# Reading side-chain swaps in a thymidine kinase minibinder

The target, a bacterial thymidine kinase: MGRIELIIGCMYSGKTTEFMRQIMMYKTLSKKIIILTHSNDNRYSQSGNISTHNREMMDAVATTSLNDIVAKTEYKEAQVVFIEEAQFFPDLFDFTIMAANQDNKIVVVCGLDGDFQLNPFEQVLRLVTHSESVKKLNALCKKCGDGTPACFSKRIVTSQERELVGSDGVYEALCRKHYYS

The starting binder, 68 residues long: MSIYEILNGIIEIIRDNPDSSPEEVYEQFKEYFRRQSGGDDEEVDEFAEEMRDIIPEVTDEYRRRRRQ

Folding the sequences together gives this model.
């Protein structure tokens, strides 16, 4: 059987940094890995322009459904499955359980635990009780500026879409005081 | 900048600078990241500070595996 390792937090919480650390560490242990991302993240231009000596580098597989990956050779050979922006996948829970329990994968899941209105991303939070490791990370409050922890992502645009792909200028991390002001 | 571009940048810096200390690799990554990000210095500095301890750790581990 595999296991599940969960990395959660708000925007700017350092969860991406921790996710990268885990990827690098499993690669140093000579594990075969696959990295899954959601197709809504258009920062993944289809650039094959990485230099030739970078061709040994890690590649992502973009998908809209995690179940579509199961047939791919890269998944079948992988020992560790990394899922970024996990809150975007409606099949996250069922896929992750199957990958760990049936396919003996180590599954590292990184994502937001709540939306900008603080409603939980249910697929992500369901994994808490099924995970051997849960890291909840905080940002630092931009408005305090003194190291006060921030776990509240506030959308700074007027869109009401629950799943708006974030870039700079869409969200900010705030402490309790500044979030509710 | 994607996670893959960041990770590939770190690996490339480590490979291209085998004589640099882990702390020098971190400084080289910070300069690289600043150039790629186009000038929002506050976000760049916050991310670089988060990576401060991690990049030396990764550098040491990468070099240790290569010596085998």
């Amino acid at each position: 059987m595999g296991r599940i390792e969960l990395i959660i937090g708000c925007m700017y919480s350092g969860k991406t940094t921790e996710f990268m650390r885990q990827i690098m560490m499993y690669k140093t242990l000579s594990k075969k890995i696959i990295i899954l991302t959601h197709s809504n993240d258009n920062r993944y231009s289809q650039s094959g322009n990485i230099s030739t000596h970078n061709r040994e580098m890690m590649d992502a597989v973009a998908t809209t459904s995690l179940n579509d990956i199961v047939a791919k050779t890269e998944y079948k050979e992988a020992q560790v499955v990394f899922i970024e922006e996990a809150q975007f996948f409606p099949d996250l829970f069922d896929f992750t359980i199957m990958a760990a329990n049936q396919d003996n994968k180590i599954v590292v899941v990184c994502g937001l635990d709540g939306d900008f209105q603080l409603n939980p991303f249910e697929q992500v939070l369901r994994l808490v009780t099924h995970s051997e490791s849960v890291k909840k990370l905080n940002a630092l409050c931009k408005k305090c500026g003194d190291g006060t922890p921030a776990c509240f992502s506030k959308r700074i645009v007027t869109s009401q879409e629950r799943e708006l792909v974030g870039s700079d200028g869409v969200y900010e991390a705030l402490c309790r005081k500044h979030y509710y002001s | 900048m994607s996670i893959y571009e960041i990770l590939n940048g770190i690996i490339e810096i480590i490979r291209d600078n085998p004589d640099s200390s882990p702390e020098e690799v971190y400084e080289q990554f910070k300069e690289y990241f600043r150039r790629q990000s186009g000038g929002d210095d506050e976000e760049v500095d916050e991310f670089a500070e988060e990576m401060r301890d991690i990049i030396p750790e990764v550098t040491d581990e990468y070099r240790r595996r290569r010596r085998q």

The binder initially lays its first and third helices against a hydrophobic patch that includes target M20, I23, M24 and M58, bordered by polar target residues such as T17, N54 and E84. All structures and outcomes here are computational predictions, untested by experiment.

Each trial alters the current lead, initially the starting design. Residues belong to the binder unless identified as the target's.

## Trial 1

Does swapping Y to F at position 62 and R to Q at position 65 improve predicted binding?

Result: No, it stays roughly level. On the third helix, F62 sits more fully against target T28, while Q65 loses arginine's hydrogen bond to that residue's backbone and its contact with target L29. Neither swap is kept.

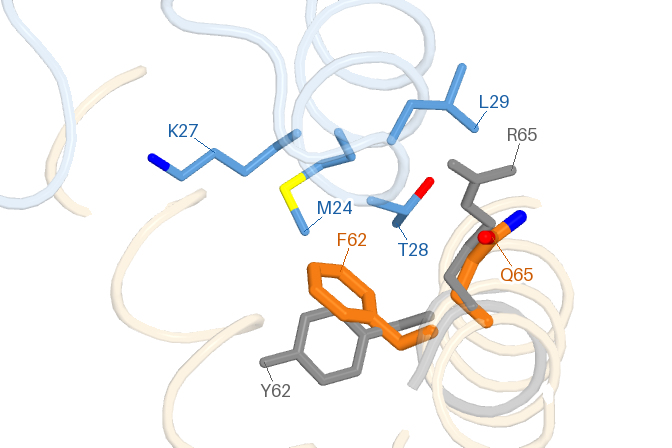
Y to F at position 62 and R to Q at position 65 near target T28 and L29, with old side chains gray, new ones orange and target residues blue. Dashes in these pictures mark polar contacts in a single prediction; the description keeps to bonds found in a majority of the models.

## Trial 2

True or false: I to V at position 6 with R to H at position 15 weakens predicted binding.

Result: True. Originally, I6 grazes target M20 and R15 forms a salt bridge with target E56. Shorter, mostly neutral histidine probably cannot replace that bridge, but the variant cannot be placed reliably.

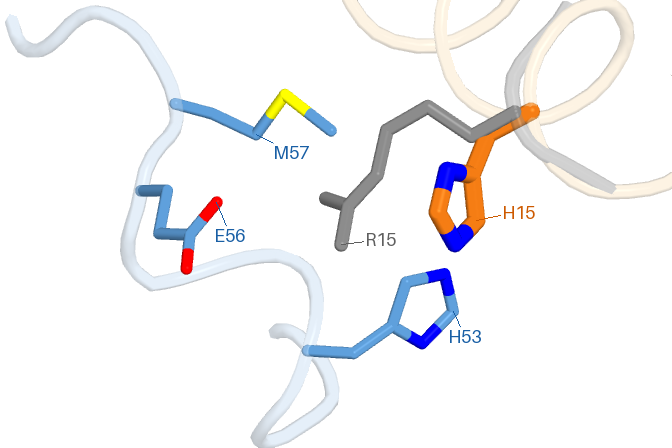
R to H at position 15, overlaid on the earlier pose near target H53, E56 and M57.

## Trial 3

Is the variant with R to F at position 66 expected to bind worse?

Result: Yes, worse. R66, near the third helix's end, has no stable target contact, and the variant's placement is uncertain, so contacts offer no explanation.

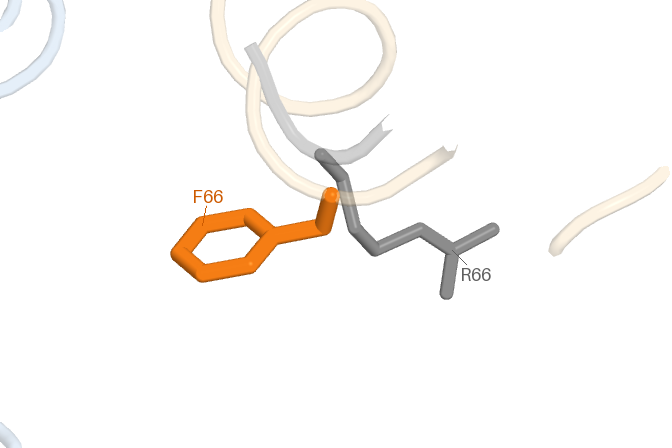
R to F at position 66, overlaid on the earlier pose with no target residue nearby.

## Trial 4

Do S to V at position 2 and E to D at position 61 strengthen modelled binding?

Result: No, they weaken it. Beforehand, S2 rests against target Y44 and E61 against target T28. No dependable pose emerges afterward, leaving the cause unclear.

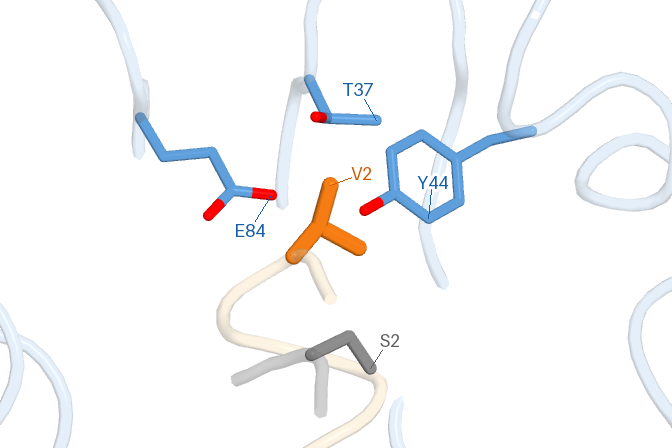
S to V at position 2, near target T37, Y44 and E84.

## Trial 5

True or false: Y to N at position 4, E to V at position 12 and E to K at position 43 lower predicted affinity.

Result: False; it hardly moves. The binder docks differently, with N4 hydrogen-bonding to target K27 instead of lying against target D59 and A60. Position 12 loses its hydrogen bond to target N54, perhaps offsetting relief of the repulsion between E43 and target D168. The starting design remains the current lead.

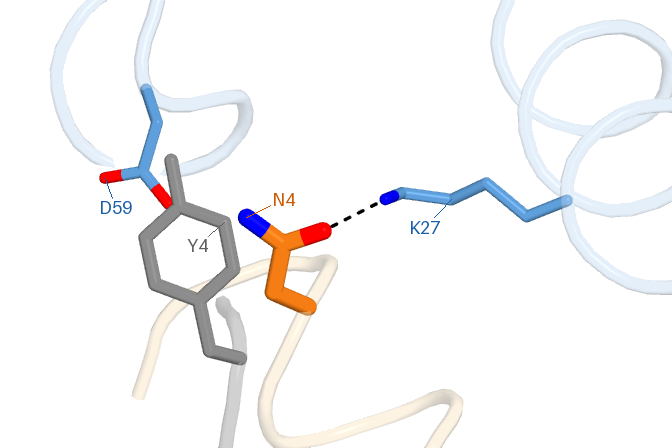
Y to N at position 4 near target K27 and D59, with the old binder overlaid on the new pose.

## Trial 6

Are Y to V at position 4 and E to Q at position 43 predicted to worsen binding?

Result: No, they improve it, and both enter the current lead. In a shifted pose, V4 nestles against target I35 and A60, and its backbone hydrogen-bonds to target E84. Neutral Q43 meets target Y12 and removes the like-charge pairing with target D168. Either swap could be responsible.

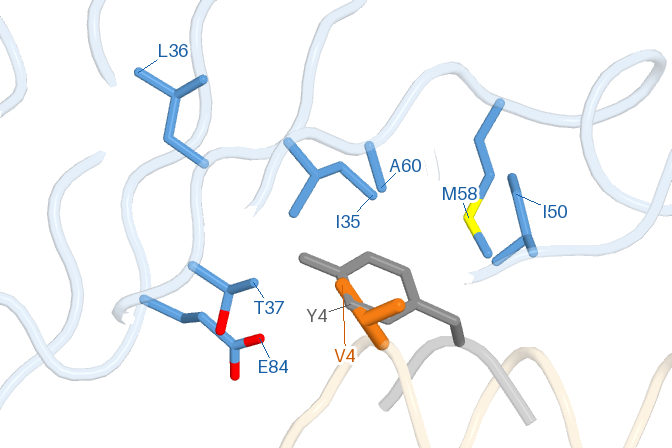
Y to V at position 4, near target I35, A60 and E84.

## Trial 7

Does I to Y at position 11 tighten predicted binding?

Result: Yes, greatly, and the swap is kept. I11 touches target N54 and M57, whereas Y11 lies against target M57 and M58. A broad aromatic ring plausibly suits these flexible methionines. Nearby, V4 exchanges target I35 for target T37 and M58.

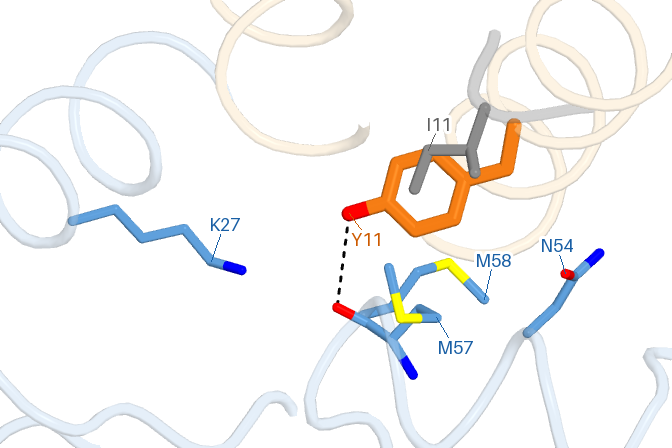
I to Y at position 11, near target N54, M57 and M58.

## Trial 8

True or false: N to S at position 8, I to F at position 54 and V to L at position 58 weaken modelled binding.

Result: True. F54 adds contacts with target R21 and M24, and L58 with target M20. However, S8 lacks asparagine's hydrogen bond to target N54, and E5 loses its bond to the backbone of target S47. These polar losses may outweigh the added packing.

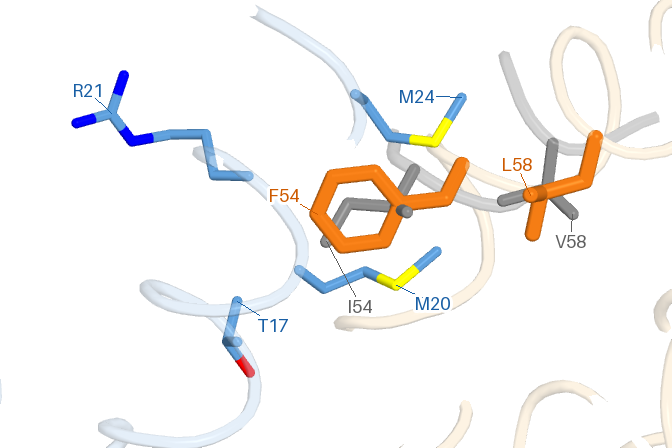
I to F at position 54 and V to L at position 58, near target T17, M20, R21 and M24.

## Trial 9

Is the variant with E to A at position 50 expected to bind worse?

Result: Yes. On the third helix, E50 presses against target T17 and hydrogen-bonds to it, while alanine only skims target T17 and R21. This lone swap suggests that glutamate's reach and hydrogen bonding matter.

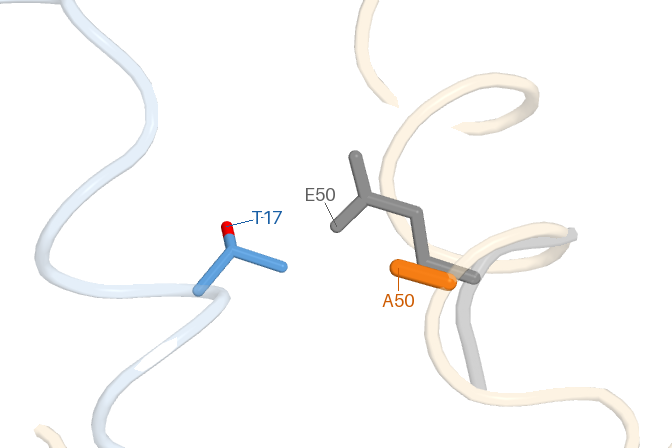
E to A at position 50 beside target T17, with the old binder overlaid on the new pose.

## Trial 10

Do I to V at position 3 and Q to E at position 36 improve computed binding?

Result: Yes, and both carry forward. Smaller V3 gives up target T16 but retains target F19, M20 and E84. Position 36, on the second helix, has no consistent contact before or after. The contacts leave this gain unexplained.

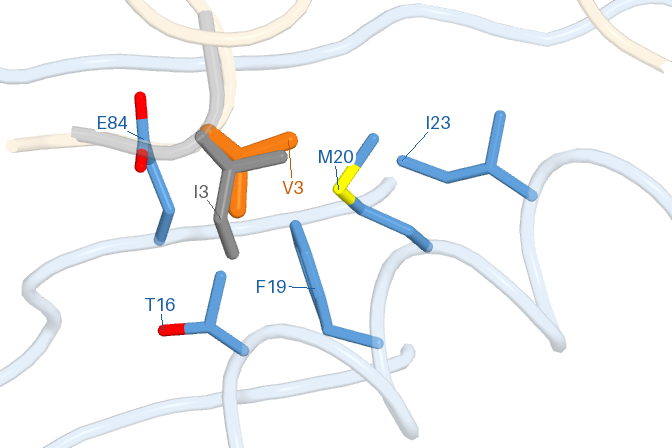
I to V at position 3, near target T16, F19, M20 and E84.

## Trial 11

True or false: R to Y at position 15, Q to H at position 43 and E to P at position 57 reduce predicted affinity.

Result: False; it is about the same, and the current lead stands. The pose shifts, with position 43 moving from target Y12 to target D168. Y15 drops a marginal contact with target N54, and P57, a poor helix former, loses target M24. New contacts, including a hydrogen bond from N8 to the backbone of target M58, may compensate.

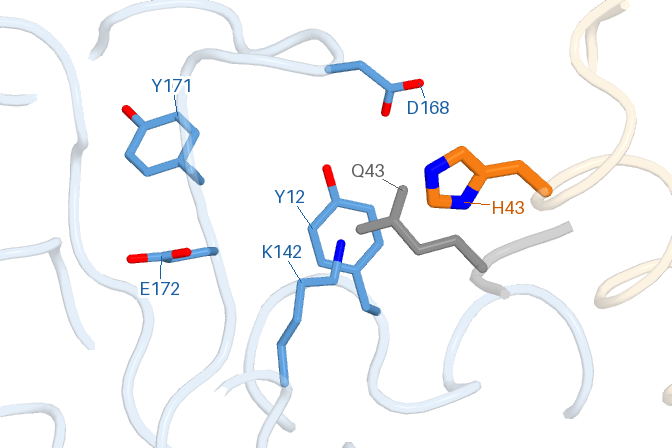
Q to H at position 43, near target Y12 and D168.

## Trial 12

Are N to A at position 8 and I to V at position 54 expected to worsen binding?

Result: Yes. A8 touches target M58 but forfeits the contact with target I50 and the hydrogen bond to target N54. V54 retains target M20 while losing target T17 and R21. Either shortening could account for the decline.

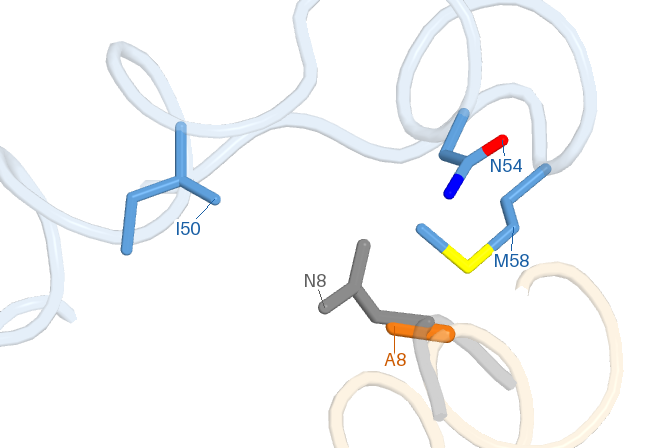
N to A at position 8, near target I50, N54 and M58.

## Trial 13

Do E to K at position 12 and E to L at position 50 strengthen predicted binding?

Result: No, it weakens. K12 leans on target M57 instead of hydrogen-bonding to target N54. L50 bonds to target T17 through its backbone, but its side chain cannot do so. Losing either carboxylate may be costly.

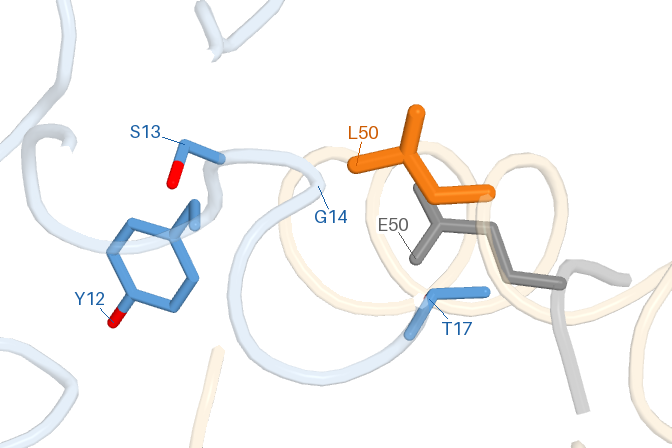
E to L at position 50, near target Y12, G14 and T17.

## Trial 14

True or false: D to T at position 40 weakens modelled binding.

Result: False; little changes, and the swap is dropped. This loop position loses its salt bridge to target K142, but E42 and E46 pair with that lysine instead, apparently covering the loss.

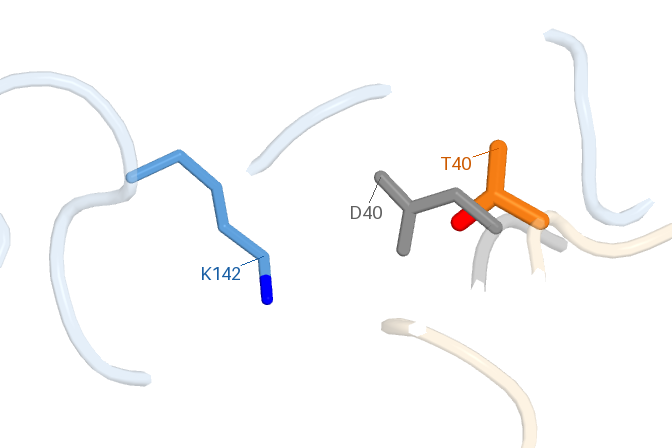
D to T at position 40, beside target K142.

## Trial 15

Is a variant with E to Q at position 5, E to D at position 46 and V to F at position 58 predicted to bind worse?

Result: No, better, and it becomes the current lead. Where valine reaches only target M24, F58 spans target M20, I23 and M24, plausibly filling the hydrophobic patch. Position 5 switches its hydrogen bond from target S47 to target N42, D46 loses a faint contact with target L140, and Y11 gains a hydrogen bond to target H53. No swap can be credited alone.

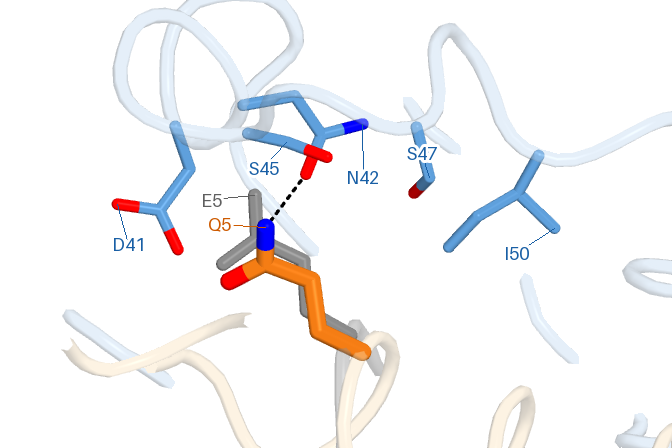
E to Q at position 5, near target N42 and S47.

## Trial 16

Do E to W at position 12, E to I at position 50 and R to K at position 66 improve predicted binding?

Result: No, it becomes far worse. As the pose shifts, W12 settles against target M57, I50 merely brushes target Y12 and T17, and the glutamates' hydrogen bonds to target N54 and T17 disappear. A new salt bridge from K66 to target E56 seems insufficient to compensate.

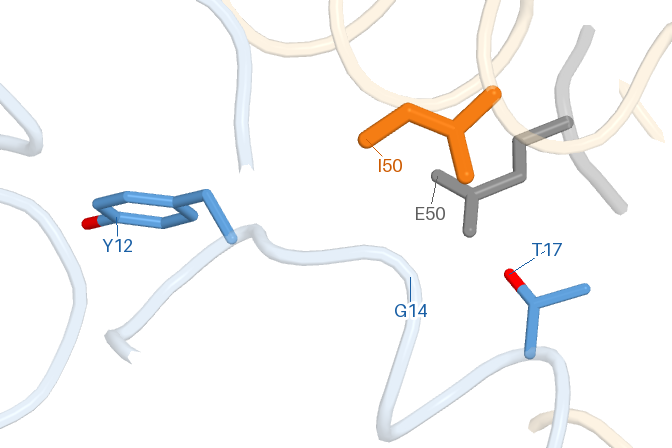
E to I at position 50, near target Y12, G14 and T17.

## What does this target want from a binder?

The best design, from trial 15, is predicted to bind far better than the start: MSVVQILNGIYEIIRDNPDSSPEEVYEQFKEYFRRESGGDDEQVDDFAEEMRDIIPEFTDEYRRRRRQ

It carries V3, V4, Q5, Y11, E36, Q43, D46 and F58, and its interface is modelled with confidence.

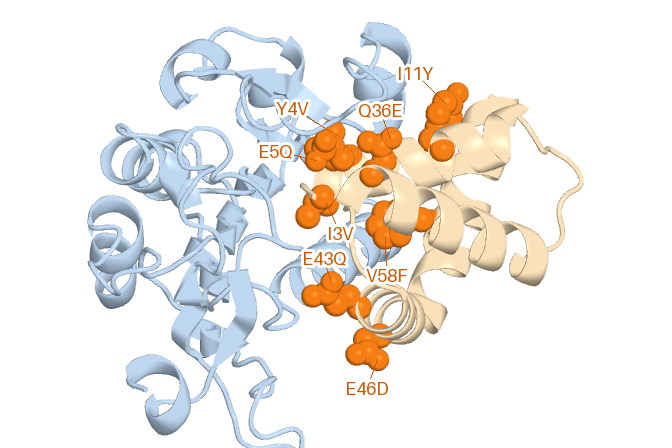
The final complex, with the target pale blue, the binder pale orange and side chains changed from the start as orange spheres.

On the first helix, the predictions most clearly favor tyrosine at position 11, against target H53, N54 and M57. They also favor compact valines at positions 3 and 4, whose backbones bond to target E84, although both arrive alongside other swaps. On the third helix, they favor hydrophobic M51, I54 and F58 around target M20, with F58 likewise untested alone.

Around this core, the predictions favor hydrogen-bonding side chains: N8 and E12 for target N54, and E50 for target T17. They argue against shrinking position 8, replacing I54 or putting a hydrophobic residue at position 50, though only position 50 has support from an isolated swap. Extra packing appears to be a poor trade when it costs these hydrogen bonds.